# Side-chain swaps in a minibinder against a Ruegeria carbohydrate binding domain-containing protein

The target was a carbohydrate binding domain-containing protein from Ruegeria.

Target sequence: MISLGLSITSLAARSRHGTASLNLVANGSFEAETTGWAPFSSTTLAIEAGRLRVIAGAAAIRVSQDVSALVQGQQYRLTADIDASASNGTVTARINNTVSTTGSLVVLSVEAGQSGTFEANFTARAEDDVLLFNNTRGLGDYWLDNIKIEPV

Starting binder sequence: SLIAQIKQEFQQQMRQLEQEYLAEAKELQQQLREARARLQQNQQNPQKKKEIEEEIRRIRARMRAARQKYQKKAREILQAYFQQMAAAQ

In silico complex, binder last:
Amino acid sequence: MISLGLSITSLAARSRHGTASLNLVANGSFEAETTGWAPFSSTTLAIEAGRLRVIAGAAAIRVSQDVSALVQGQQYRLTADIDASASNGTVTARINNTVSTTGSLVVLSVEAGQSGTFEANFTARAEDDVLLFNNTRGLGDYWLDNIKIEPV
Amino acid sequence: SLIAQIKQEFQQQMRQLEQEYLAEAKELQQQLREARARLQQNQQNPQKKKEIEEEIRRIRARMRAARQKYQKKAREILQAYFQQMAAAQ
Repeated sequence: MISLGLSITSLAARSRHGTASLNLVANGSFEAETTGWAPFSSTTLAIEAGRLRVIAGAAAIRVSQDVSALVQGQQYRLTADIDASASNGTVTARINNTVSTTGSLVVLSVEAGQSGTFEANFTARAEDDVLLFNNTRGLGDYWLDNIKIEPV
Repeated sequence: SLIAQIKQEFQQQMRQLEQEYLAEAKELQQQLREARARLQQNQQNPQKKKEIEEEIRRIRARMRAARQKYQKKAREILQAYFQQMAAAQ
């Protein structure tokens, strides 16, 4: 490998094995606990076995992160581990211009009881600047991990 | 390859940006938690309550600024990546 500098070469050679993550999501693997993630309303957040548990309160069960870096018209791939095994509702990942499901682009849709790694492409719209995960009020907790938004 | 180098540059820049943001955001979140605890303990003191509420507003403004700084720099890194990839292809 041709080195551009000691610090750059050392970091690149050690860290990601060339499985380059081009990820725009901060703390999507929750190594910094819940930093960068905002619960909606009475939703609460906990870290359980390295995953984010999104805990039901009295309203929609929702968590979000600002992603205003998205460039309008560009295609991205959203990937997330989603565990909806305790959910009686569909857990969705959405892109919007506010922390609301109204008018949102539904990128991932995980049926009640399902768990796994999900991925889909989307094209960013003007003013798309929020990534949110949602379950309908009262329909149960879900767990998240390994959340990525990567340019395609 | 050139494409691999462009991706590695993008990846390295985003990691450094993320580390900077998370360090600042984590500190602000701790300050917010502590201020909210003091607010709860001072609900019956109108002057202290007002002072702590103003402190919380300032902390939240700094959290918004930290988030905006991250997103602005991430967008710049991302735009440079798109330009370099287009030129390499």

Every structure and binding outcome described here came from computational prediction, not from measurement.

## 1. F10->Y + A74->I + L78->F + Q79->T

These four swaps sharply decreased predicted affinity relative to the starting design, the initial baseline. Binder F10, in helix 1, had rested against target L22. In helix 2, binder L78 had met target L24, Y76 and P151, while binder A74 and Q79 only grazed the surface. The variant could not be placed reliably. Added bulk at positions 74 and 78 may have crowded the interface, but no swap was isolated.

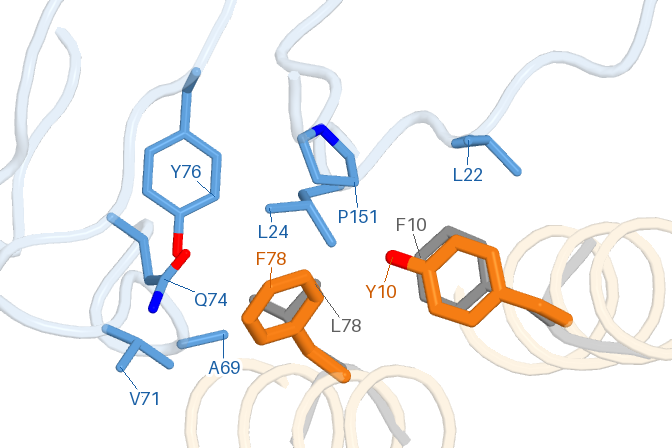
Binder L78->F + F10->Y overlaid on the baseline pose near target L22, L24, Y76 and P151, with old side chains gray, new ones orange and target residues blue. Only one of the repeated predictions is pictured each time, with dashes for its possible hydrogen bonds; the text goes by what most predictions agree on, which may be fewer bonds.

## 2. K7->R + Q12->E + Y21->Q + L22->A

Predicted affinity fell steeply with this set of helix 1 swaps. Binder Y21 had lain against target A26, and binder L22 against target N27 and T35, whereas binder K7 and Q12 had little or no contact. No dependable binding mode emerged. Losing nonpolar cover over these target loop residues was a plausible cause, though the swaps could not be separated.

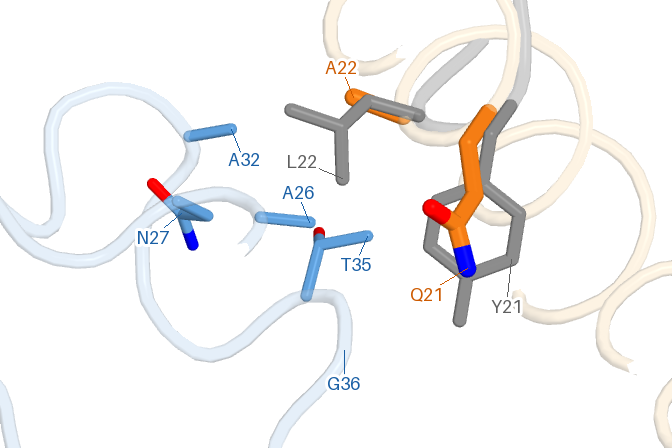
Binder Y21->Q + L22->A superimposed on the baseline pose beside target A26, N27 and T35.

## 3. L78->V

This single helix 2 swap produced a large decrease in predicted affinity. Leucine had reached target L24, Y76 and P151, but the shorter valine touched only L24. Binder Y70 and Q71 also lost their hydrogen bonds to the backbone of target L24 and S68, respectively, and Q71 lost contact with target V67. In this baseline, shortening the side chain appeared to disturb the seating of neighboring residues too.

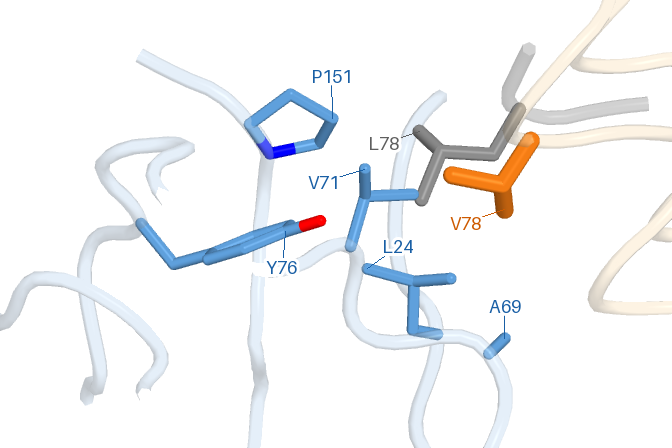
Binder L78->V with target L24, A69, Y76 and P151.

## 4. Q71->R

Arginine at this helix 2 position greatly decreased predicted affinity. The glutamine had hydrogen-bonded to the backbone of target D66, S68 and A69, a role suited to an amide that can both donate and accept. Arginine is longer and charged, and its side chain only donates, so it probably fitted that arrangement poorly. The modelled complex was too uncertain to confirm this.

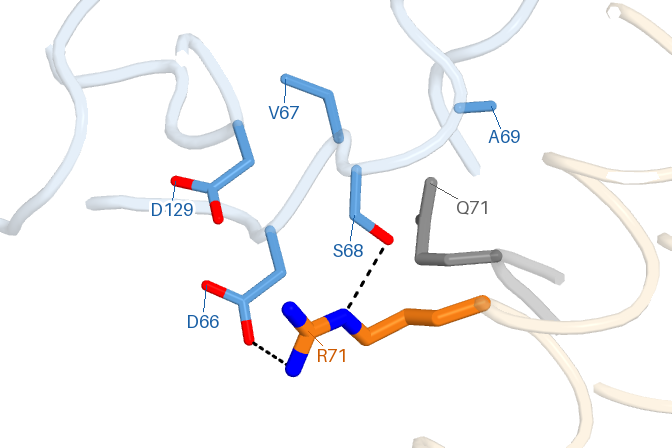
Binder Q71->R beside target D66, V67, S68 and A69.

## 5. L22->E

Predicted affinity dropped markedly when binder L22 became glutamate. The leucine had covered target N27 and T35 from helix 1, and the variant had no trustworthy docked position. Although both target residues are polar, a carboxylate pressed against them may have shed water without gaining suitable partners.

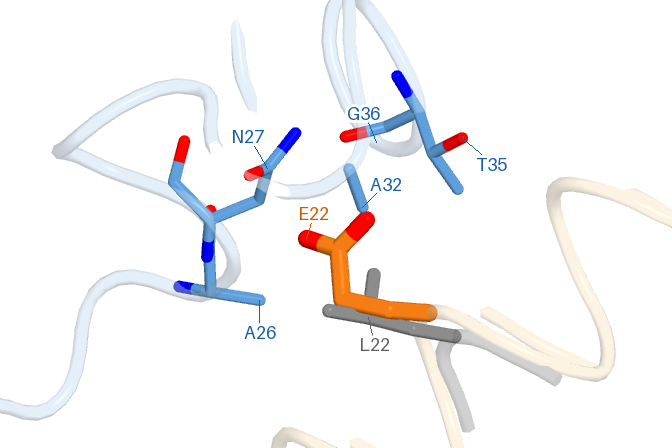
Binder L22->E laid over the baseline pose near target A26, N27 and T35.

## 6. F10->W + R15->G + A25->L + K26->R

Together, these helix 1 swaps caused a large decrease in predicted affinity. Only binder F10 had made substantial contact, with target L22. Binder A25 and K26 had brushed target T35, and binder R15 had no lasting partner. The variant's placement was unresolved. Larger side chains facing the target or a helix-destabilizing glycine could each have contributed.

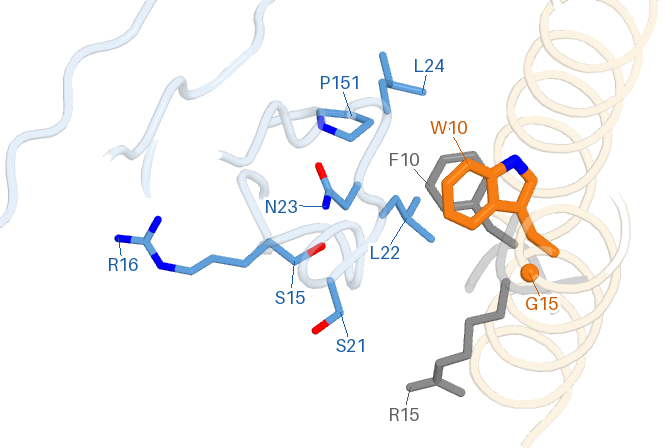
Binder F10->W + R15->G with target S21, L22, N23 and L24.

## 7. Q71->H

Histidine decreased predicted affinity, though less severely than arginine had. It kept the contact and backbone hydrogen bond with target D66 but lacked glutamine's bonds to target S68 and A69. Elsewhere, binder R75 lost contact with target V71, and binder K26 gained one with target A32. The rigid ring apparently reproduced only part of the amide's fit along this stretch of backbone.

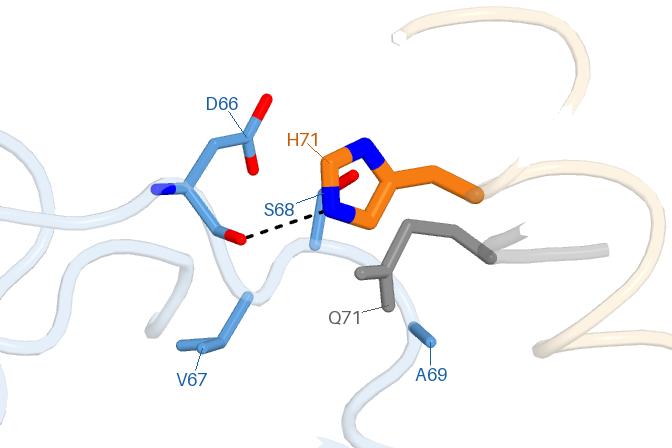
Binder Q71->H next to target D66, V67, S68 and A69.

## 8. F10->M + L22->I + Q71->F + Y81->V

Predicted affinity decreased sharply after these swaps across both helices. All four original residues had touched the target, including binder Y81, which lay against target L22 and P151. Phenylalanine could not supply the side-chain hydrogen bonds of binder Q71, and valine offered much less surface than tyrosine. With no credible complex to inspect, the loss could not be assigned to any one swap.

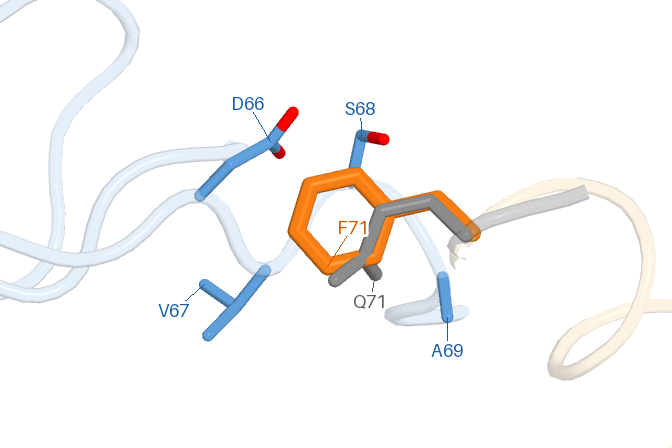
Binder Q71->F overlaid on the baseline pose at target D66, V67, S68 and A69.

## 9. L78->G

Removing this side chain led to a steep decrease in predicted affinity. Glycine left nothing to replace leucine's contact with the hydrophobic patch of target L24, Y76 and P151, and it may also have loosened helix 2. Whereas the valine variant had still docked in a defined way, this one did not.

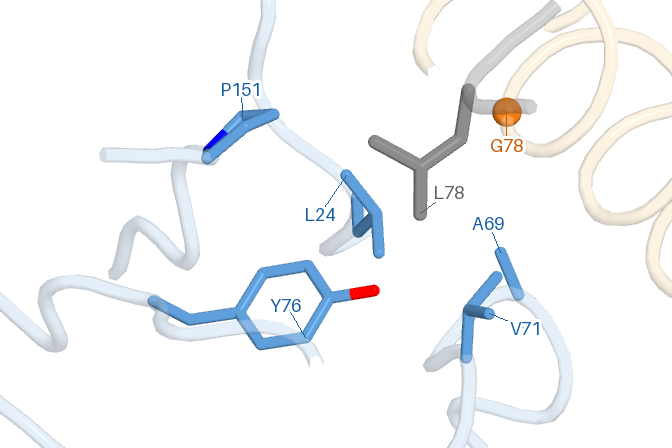
Binder L78->G facing target L24, Y76 and P151.

## 10. Q29->E

Glutamate at this helix 1 position increased predicted affinity, and the variant became the baseline. Both the old and new side chains touched target T35 and hydrogen-bonded to it, so the contacts did not explain the gain. A carboxylate may have been a stronger hydrogen-bond acceptor for this loop.

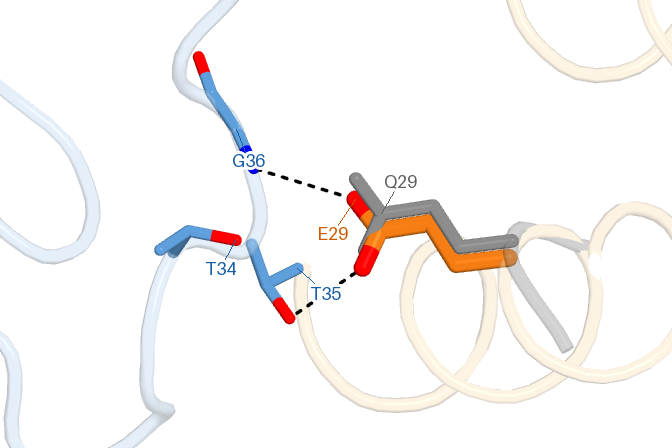
Binder Q29->E beside target T34, T35 and G36.

## 11. E18->Q

On the baseline now carrying E29, this swap greatly decreased predicted affinity. Binder E18, in helix 1, had touched target A26 and hydrogen-bonded to the backbone of target N27. Glutamine is similar in size but neutral, and may have held that backbone less well in this setting. Its own contacts could not be established.

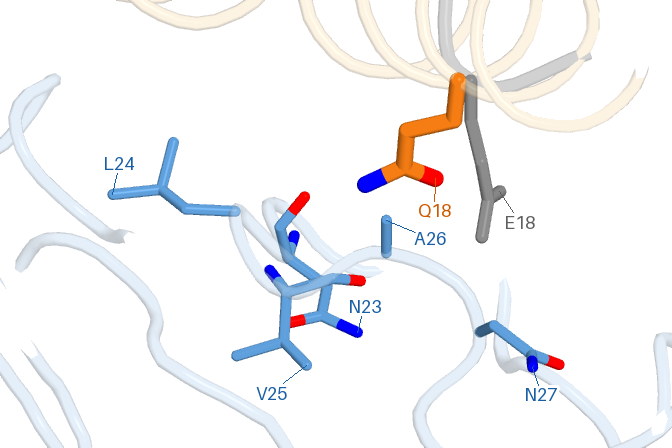
Binder E18->Q superimposed on the baseline pose near target N23, A26 and N27.

## 12. E18->Q + R36->K + Q71->G + L78->V

This combination increased predicted affinity, and all four swaps entered the baseline, even though E18->Q and L78->V had each been very damaging alone.

Binder Q18 still touched target A26 but bonded to the backbone of target N23 instead of N27. Binder G71 gave up glutamine's hydrogen bonds and only skimmed target S68. Binder V78 kept target L24 and met A69 in place of Y76 and P151, while binder position 36 had no stable contact before or after. Binder L22 gained contact with target A26 as binder Y21 lost it. Binder M14 left target L24, and binder E29 lost its hydrogen bond to target T35.

Such widespread changes suggested that the helices had settled differently. Removing the side chain at 71 might have allowed a fit that suited Q18 and V78, but Q71->G was never tested alone, so the gain belonged to the set.

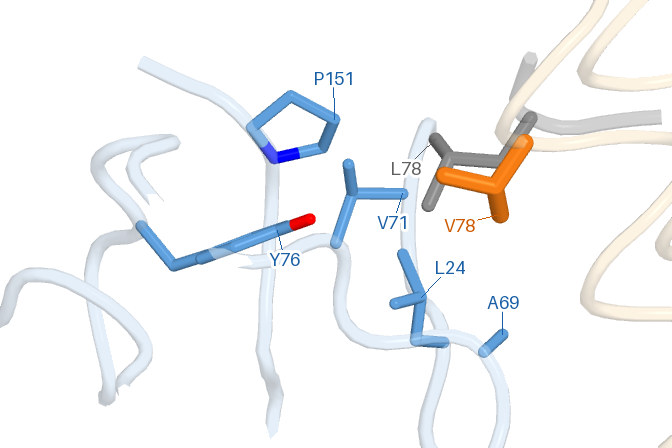
Binder L78->V among target L24, A69, V71, Y76 and P151.

## 13. L22->M

Predicted affinity decreased with methionine at binder position 22, so leucine stayed. Methionine retained target N27 and T35 but lost A26. Binder E29 also traded a hydrogen bond to the backbone of target G36 for one to target T35. Branched leucine seemed to span these loop residues better than the flexible, unbranched methionine.

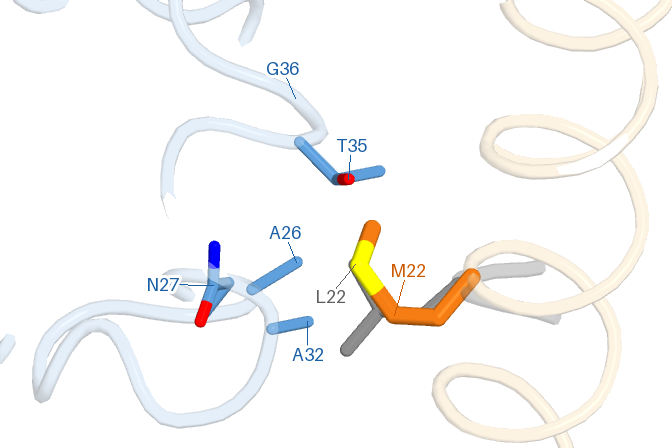
Binder L22->M with target A26, N27, T35 and G36.

## 14. F10->V

Valine at this helix 1 position increased predicted affinity and was carried forward. Like phenylalanine, it rested against target L22, which binder M14 now reached as well. The smaller side chain may have made room for both binder residues around that leucine. Tyrosine, tryptophan and methionine had appeared here only alongside other swaps, so they did not establish a size trend.

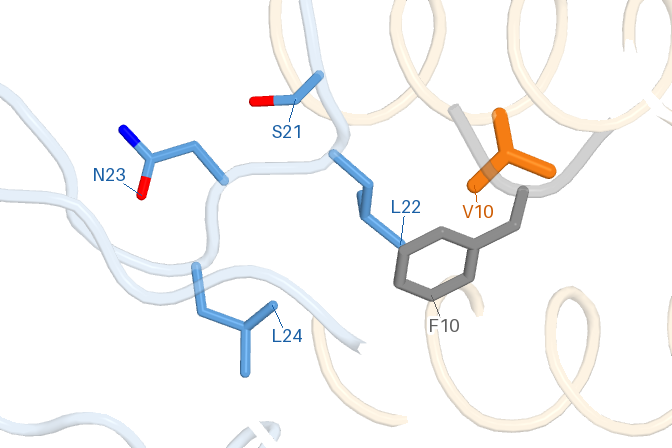
Binder F10->V near target S21, L22, N23 and L24.

## 15. A4->V

Predicted affinity was essentially unchanged by this swap, and the baseline kept alanine. Neither side chain made persistent contact with the target from the start of helix 1, consistent with a position outside the interface.

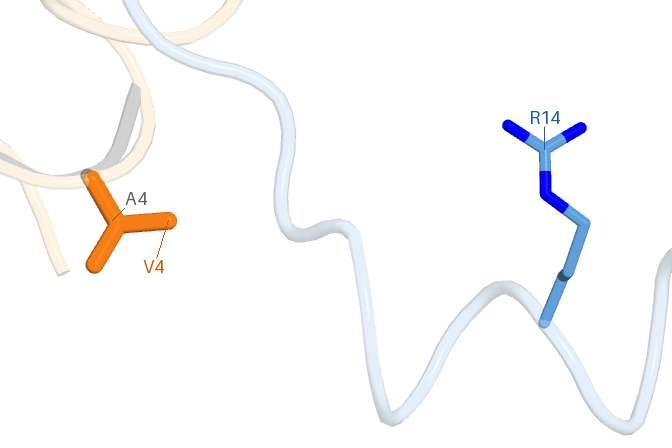
Binder A4->V shown with target R14.

## Final design and target preferences

The best design came from step 14 and carried F10->V + E18->Q + Q29->E + R36->K + Q71->G + L78->V. Its predicted affinity was far above that of the start, and its interface was modelled with confidence.

Final binder sequence: SLIAQIKQEVQQQMRQLQQEYLAEAKELEQQLREAKARLQQNQQNPQKKKEIEEEIRRIRARMRAARQKYGKKAREIVQAYFQQMAAAQ

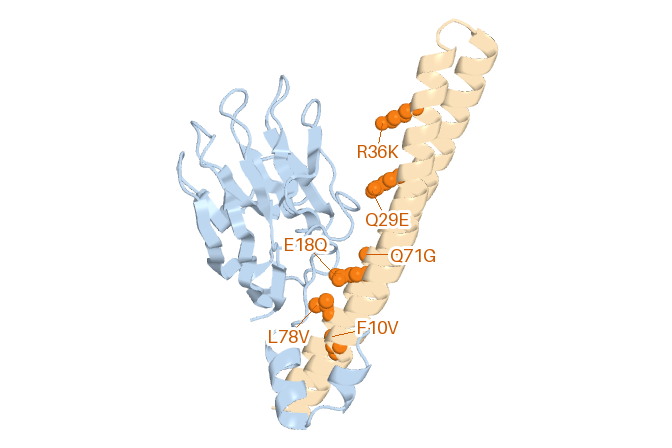
The whole final complex, with the target pale blue, the binder pale orange and side chains that differ from the start as orange spheres.

The predictions favored nonpolar cover over the target's hydrophobic surface. Compact binder V10 and flexible M14 shared target L22, and binder V78 met target L24 and A69. The aromatic binder Y81 lay against target L22 and P151, and binder F82 against target V71, Q74, Y76 and P151, although neither was varied alone. At binder position 22, leucine suited the target loops better than methionine or glutamate.

Polar contacts went largely to the target's backbone. Glutamate was favored at binder position 29, where it ended up bonded to target G36, while binder Q18 bonded to target N23. Binder R75 bonded to the backbone of target S68 and binder R67 formed a salt bridge with target D66, but neither arginine was tested.

Binder positions 18, 71 and 78 were best treated as a group: the predictions supported E18, Q71 and L78 together, and preferred Q18, G71 and V78 when introduced with K36. The changes to avoid were E18->Q or L78->V in isolation, arginine or histidine at 71, glycine at 78, and a negative charge at binder position 22.